Substitutions in a minibinder against bacterial gluconokinase

The target was bacterial gluconokinase, the enzyme that phosphorylates gluconate. Its site lay mainly toward the C-terminus, where a strand, a neighbouring helix and their flanking loops faced a 66-residue minibinder.

Target sequence: MSARRIVVMGVSGCGKSTVGARLADRLGLPFVEGDALHPAENVEQMRNGFALDDDMRWPWLDRISHTIQQHAEGAVVSCSALKRTYRQRLSMANAVFFLHIEVAREILLERMSSRRHFMPASLLDSQLATLEPLAPDEFGATLDGTANLPLLLSSAENALTLGTPEMGPVGW

Starting binder sequence: QDKYIFVEIRLPGGRYIKLNFRLREDGSILINVKMKLNKELTEDEEERVRSIFRDALRLIKELAKQ

Predicted starting complex, target first:
Amino acid sequence: MSARRIVVMGVSGCGKSTVGARLADRLGLPFVEGDALHPAENVEQMRNGFALDDDMRWPWLDRISHTIQQHAEGAVVSCSALKRTYRQRLSMANAVFFLHIEVAREILLERMSSRRHFMPASLLDSQLATLEPLAPDEFGATLDGTANLPLLLSSAENALTLGTPEMGPVGW
Amino acid sequence: QDKYIFVEIRLPGGRYIKLNFRLREDGSILINVKMKLNKELTEDEEERVRSIFRDALRLIKELAKQ
């Protein structure tokens, strides 16, 4: 049996919600959009054009962690989870597999320039500066987010199988 | 202190799978994966990866007994 508590992480524009929703469907698990769990005060802060600090992130991350705990069968959640301390917070109650969708800056910029509404380069650079890639001692996998979606999903499933020492009958 | 096994499986076309097996002092094994694949693995490639994974897992479990 592959990992059942999964956070799909990465910077804005990496595809974490698309990958997360499709992966959840393939695994027969619920999908949760982590951004939907922000407390009202966080939403208001961001609506007014202000960045969140960590004091505002902790309640949000706790809601995500609680939501994961509520799904005994497992769940796939999208969450940027850019810092190791955020990931530690999310996995404090249960083991969580972090699936990092990694996309190079120039590819992200190319994706943004081809959209009608796009994230400013300064915001992307702030997220990239904040990002602490998955360390070798973390439970998770880093995947190349420039792969086509079917291959990316197949790679994600393989990584989930390899990331658990006990392989299920349908995994490797 | 923790013990590690690092495995890199190189595949044609610049593809790879990298595995980091970490045996923690409490006996748990964590596995970190990094992969770059531009096409699905062939059946032979899948069996090769599976065999290497199995051997690495066996080896780190033997280290846990020491």

None of these binders was made or assayed; the structures and binding effects alike were predicted.

In the starting model, Val33 and Met35 in the binder's third strand paired through their backbones with the target strand at Gly140 and Thr142. The binder's second strand and helix added contacts nearby. Each trial made one substitution in the best design so far, called the baseline. Throughout, residues numbered above 66 belong to the target and the rest to the binder.

The first trial made N32A in the third strand, where Asn32 hydrogen-bonded to the target backbone at Ala135 and Glu138 and rested on Pro136. The prediction was a large regression from the baseline. No reliable bound arrangement emerged, probably because alanine had no side-chain amide with which to hold the target loop.

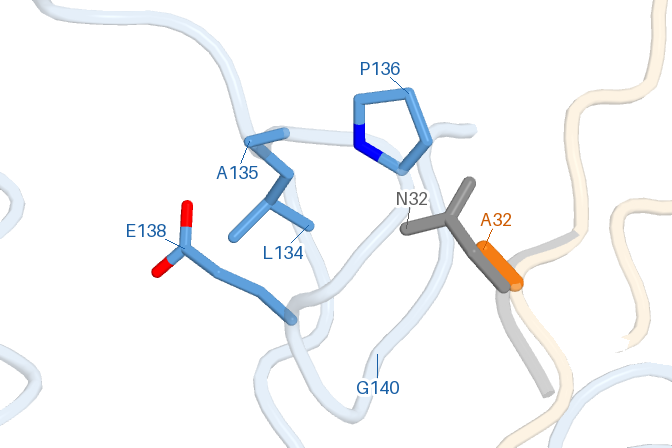
Binder substitution N32A, with the old side chain gray, the new one orange, and target residues including Ala135, Pro136 and Glu138 blue. Each close-up shows one of several predicted models, with close polar atoms joined by dashes; the text counts only contacts that most of the models share.

In the same strand, L30I replaced a leucine that only grazed target Asp137. The substitution helped predicted binding and entered the baseline. Ile30 packed against target Phe139, and binder Glu40 reached Leu151, while contacts from Ile17 to Trp172 and Ile31 to Leu162 disappeared. A β-branched side chain suits a strand and may have presented its nonpolar surface better to the aromatic ring.

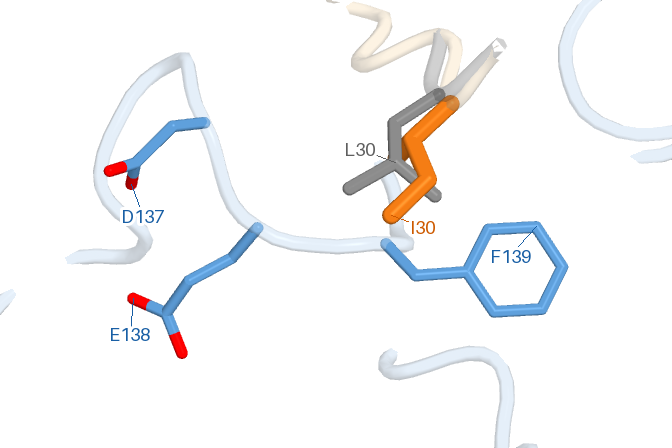
L30I beside target Asp137, Glu138 and Phe139.

R50S altered the binder helix, where Arg50 lay against target Trp172. Carrying serine, the binder was severely impaired in modelled binding and could not be placed with confidence. Arginine can lay its long chain and flat charged tip against an indole ring, an interaction serine presumably could not replace.

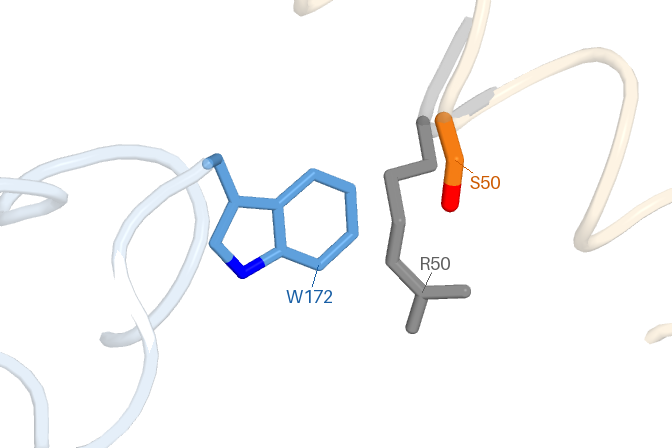
R50S, laid onto the earlier pose, with target Trp172.

I30T changed the strand isoleucine that touched target Phe139. Given threonine, binding was expected to be greatly diminished, so Ile30 stayed. Thr30 still met Phe139, but Glu40 left Leu151, and binder Arg22 moved away from target Arg84. Since threonine is also β-branched, the position seemed to need nonpolar character as well as shape.

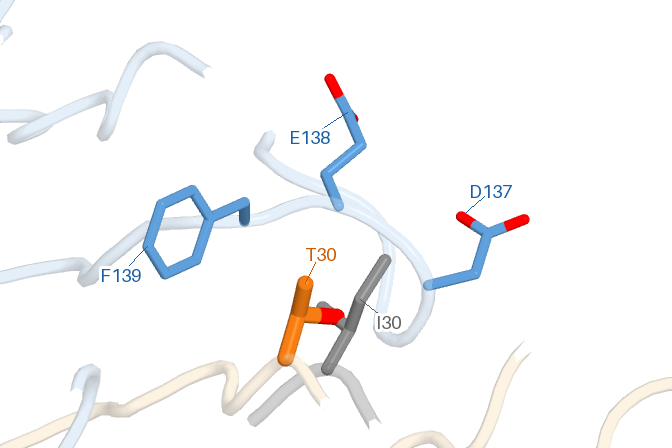
I30T with target Asp137, Glu138 and Phe139.

M35I replaced the strand methionine that paired with target Thr142 and nestled among Leu143, Ser155, Asn158 and Ala159. The variant was predicted to be a much weaker binder and was set aside. It had no dependable docked position, suggesting that in this baseline a rigid, branched side chain fitted less readily than flexible methionine.

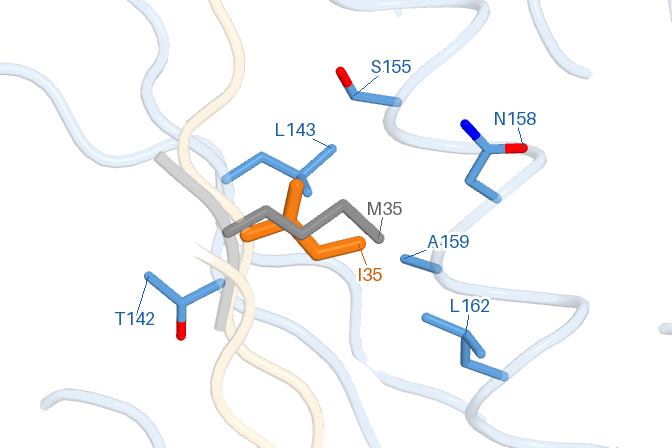
M35I, laid onto the earlier pose, with target Thr142, Leu143, Ser155, Asn158 and Ala159.

K61E reversed the charge of a helix lysine that brushed target Glu166. The computed result was essentially no change, and Lys61 was retained. Glu61 made no persistent target contact, so the position probably lay too far toward the rim for its charge to matter.

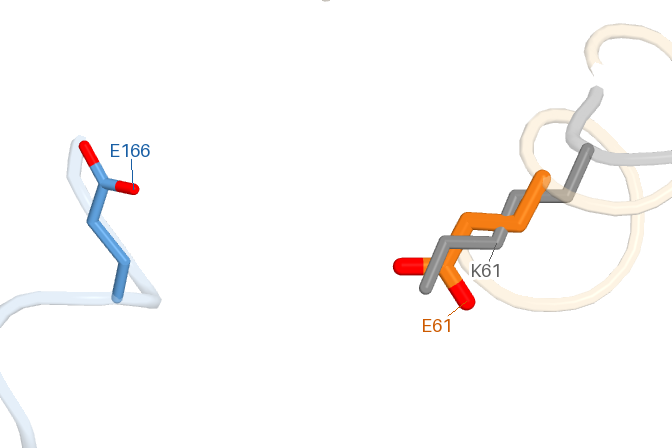
K61E with target Glu166.

Binding was next evaluated for K39L, at a binder loop lysine that scarcely reached target Leu151. Leucine hurt predicted binding badly, leaving the complex poorly defined. The faint original contact did not explain so large an effect.

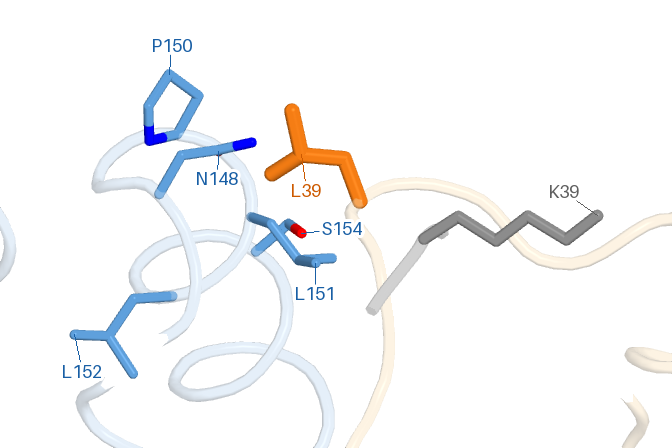
K39L, laid onto the earlier pose, with target Pro150, Leu151 and Ser154.

N32L put a nonpolar residue of similar size in place of the asparagine bonded to target Ala135 and Glu138. The binder was strongly impaired in computed binding. Leu32 touched Leu134, Pro136 and Gly140 but formed neither hydrogen bond; binder Tyr4 also lost Asp137, and Arg22 drew away from Arg84. Extra packing apparently could not compensate for the missing polar bonds.

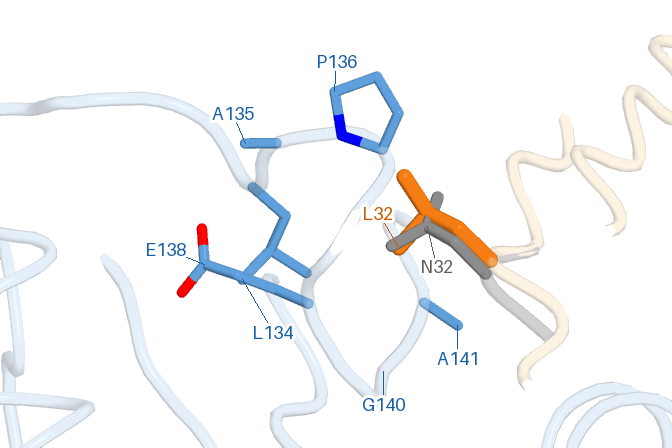
N32L with target Leu134, Pro136 and Gly140.

K39I returned to the loop lysine at the fringe of target Leu151. Given isoleucine, expected binding fell sharply, and the binder's placement was again uncertain. Both nonpolar replacements may have disturbed a loop that preferred a water-facing residue, although the contacts offered no direct evidence.

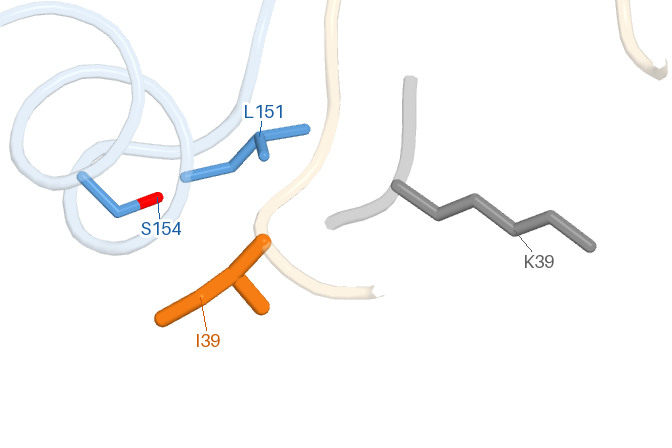
K39I, laid onto the earlier pose, with target Leu151 and Ser154.

N32R introduced a long hydrogen-bond donor where Asn32 held the backbone of target Ala135 and Glu138. The variant was modelled as a far weaker binder. Arg32 leaned on Leu134 and Pro136 without those bonds. Binder Lys36 gained contact with Asp144, but Tyr4 left Asp137, Asn20 lost its hydrogen bond to Pro136, and Arg22 withdrew from Arg84. A donor probably needed the proper reach to be useful here.

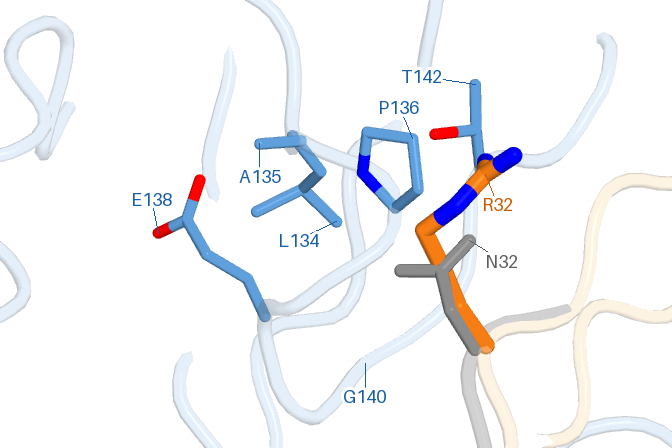
N32R with target Leu134, Ala135, Pro136 and Glu138.

E40P replaced the loop glutamate resting on target Leu151. The prediction was an improvement, and Pro40 joined Ile30 in the baseline. Proline kept the same target partner. Its ring may have stiffened the loop while offering the leucine a more suitable, uncharged surface.

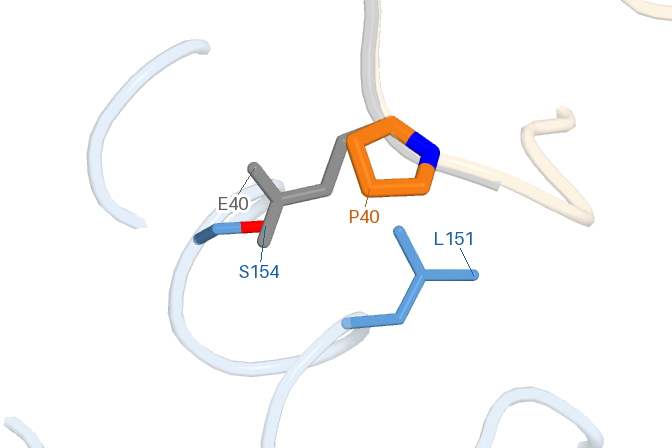
E40P with target Leu151 and Ser154.

Binding was then evaluated for R50L, at the helix arginine lying on target Trp172. The substitution greatly hurt modelled binding, and no trustworthy complex resulted. An aliphatic side chain alone seemed unable to do the work of arginine.

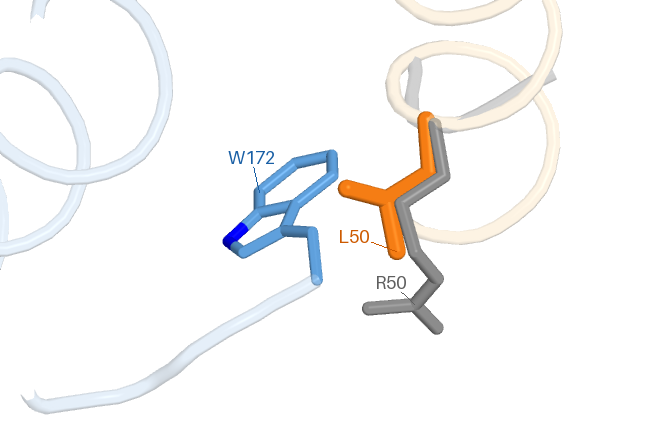
R50L, laid onto the earlier pose, with target Trp172.

N32K exchanged the asparagine bridging target Ala135 and Glu138 for a flexible amine. Carrying lysine, the binder was heavily impaired in predicted binding and had no well-defined position. Like arginine, lysine was probably too long to reproduce the geometry of the short amide.

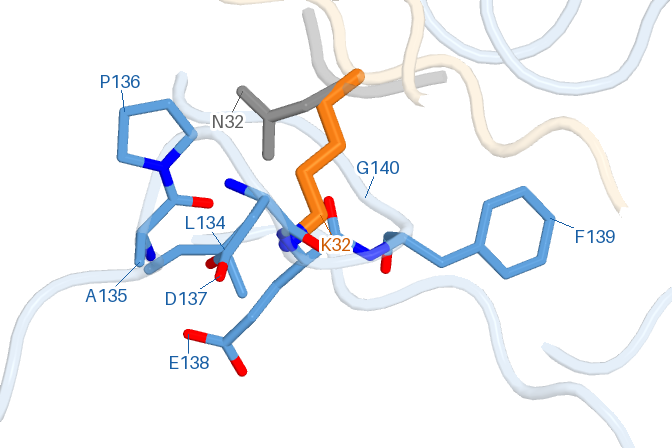
N32K, laid onto the earlier pose, with target Leu134 through Gly140.

L37G removed a loop side chain that lightly touched target Ala147, Leu151 and Ser155. Given glycine, binding was expected to be diminished, and Leu37 was kept. Gly37 had no lasting target contact, and the binder docked differently. Added backbone freedom or the loss of bulk may have loosened the loop.

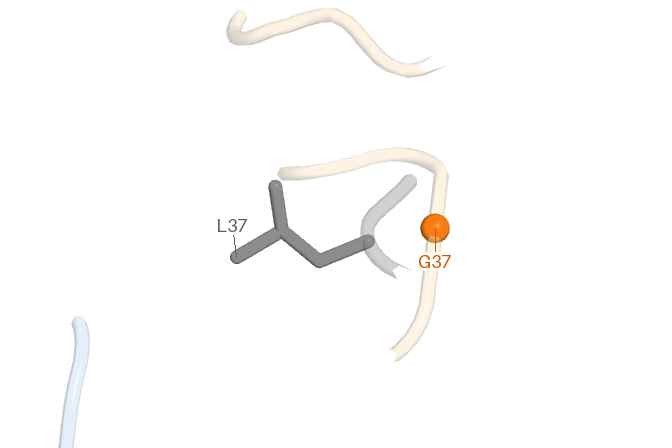
L37G, with the old binder laid onto the new pose and no target residue near enough to draw.

R50F placed an aromatic ring where the helix arginine met target Trp172. The variant was predicted to bind much more weakly, and its orientation could not be established. With serine, leucine and phenylalanine all disfavored, arginine's charge or reach seemed important, whether for that contact or for the binder's own structure.

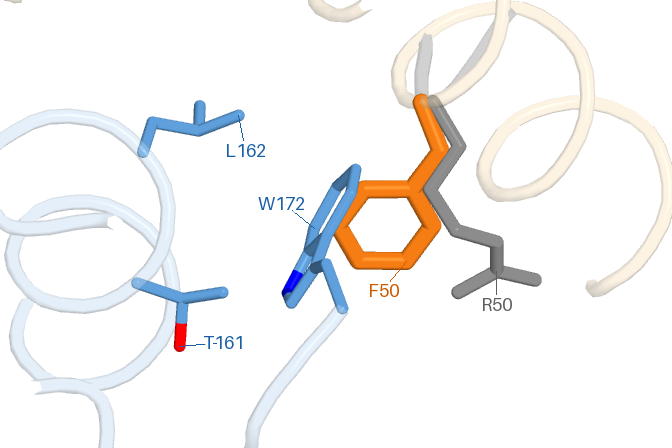
R50F, laid onto the earlier pose, with target Thr161, Leu162 and Trp172.

One turn along the helix, F53R replaced a phenylalanine packed against target Leu162 and Pro165. The computed result was a large improvement, and Arg53 entered the baseline. It still touched Leu162 and now hydrogen-bonded to the backbone of Leu162 and Thr164. Binder Ile29 gained contact with Pro165, while Leu19 lost Leu162 and Asn20 lost its bond to Pro136. Carbonyls at the end of a helix often lack partners, and arginine probably capped those of the target while preserving some packing.

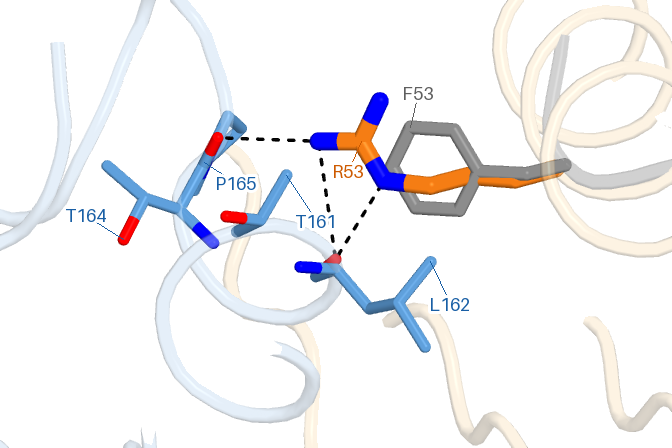
F53R with target Thr161, Leu162, Thr164 and Pro165.

M35I was tried again on this baseline, where Met35 still paired with target Thr142 and touched Leu143, Ser155, Asn158 and Ala159. It neither helped nor hurt predicted binding appreciably, and methionine stayed. Ile35 kept those contacts and added a backbone bond to Asp144; Leu19 met Leu162, and Leu37 met Leu151. Meanwhile Lys34 left Thr142, and Arg22 lost both its bond to Asp137 and its proximity to Arg84. Pro40 and Arg53, both acquired since the earlier attempt, may have steadied the complex enough to accommodate isoleucine.

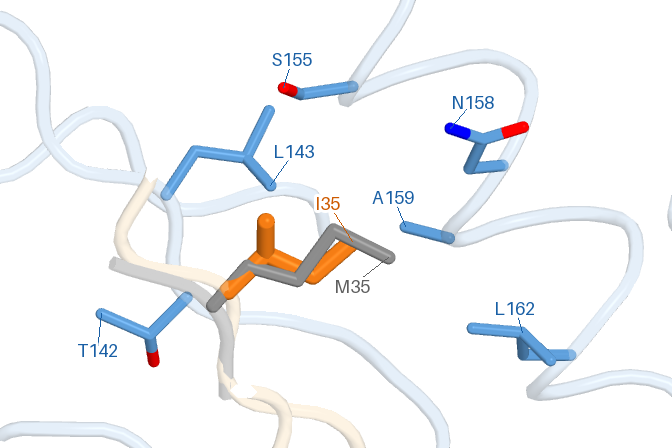
M35I with target Thr142, Leu143, Ser155, Asn158 and Ala159.

N38T changed a loop asparagine in marginal contact with target Leu151. Carrying threonine, the binder was about unchanged in modelled binding, and Asn38 remained. Thr38 likewise only skimmed Leu151, which probably explained the tolerance, although Arg22 lost its bond to Asp137 and Val33 its contact with Ala159.

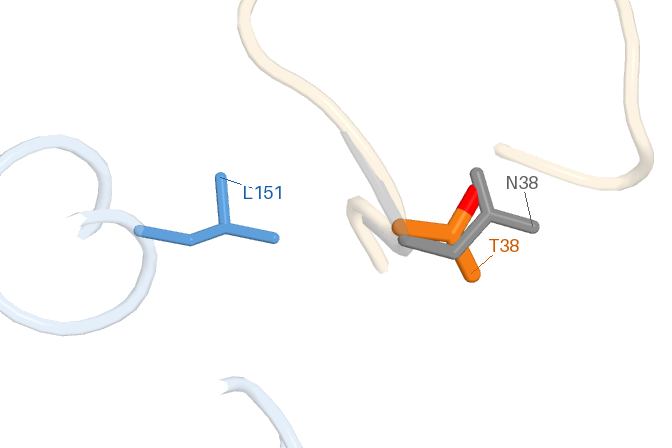
N38T with target Leu151.

The best design overall carried L30I, E40P and F53R. It was predicted to bind far better than the starting design, with a confidently modelled interface.

Final binder sequence: QDKYIFVEIRLPGGRYIKLNFRLREDGSIIINVKMKLNKPLTEDEEERVRSIRRDALRLIKELAKQ

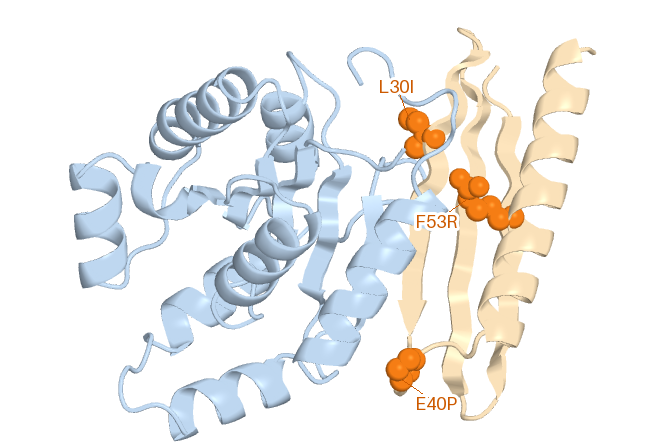
The whole final complex, with the target pale blue, the binder pale orange, and side chains that differ from the start as orange spheres.

Taken together, the predictions favored a binder strand that paired with target Gly140 and Thr142 through positions 33 and 35, with nonpolar side chains reaching toward the target helix. Methionine was the safer choice at 35, since isoleucine was tolerated only in the later baseline. Position 32 called for asparagine to bond with the backbone of Ala135 and Glu138, and position 30 for a branched, nonpolar isoleucine against Phe139. Beyond the strand, the predictions favored proline at 40 against Leu151 and, most strongly among the gains, arginine at 53 bonding to the backbone of Leu162 and Thr164.

The predictions argued against small, nonpolar or long basic replacements at 32, threonine at 30, glycine at 37, and leucine or isoleucine at 39. They also favored keeping Arg50, although its replacements all preceded F53R and its contact with Trp172 was not among those of the final interface. Positions 38 and 61 each tolerated the one substitution tried, without predicted benefit.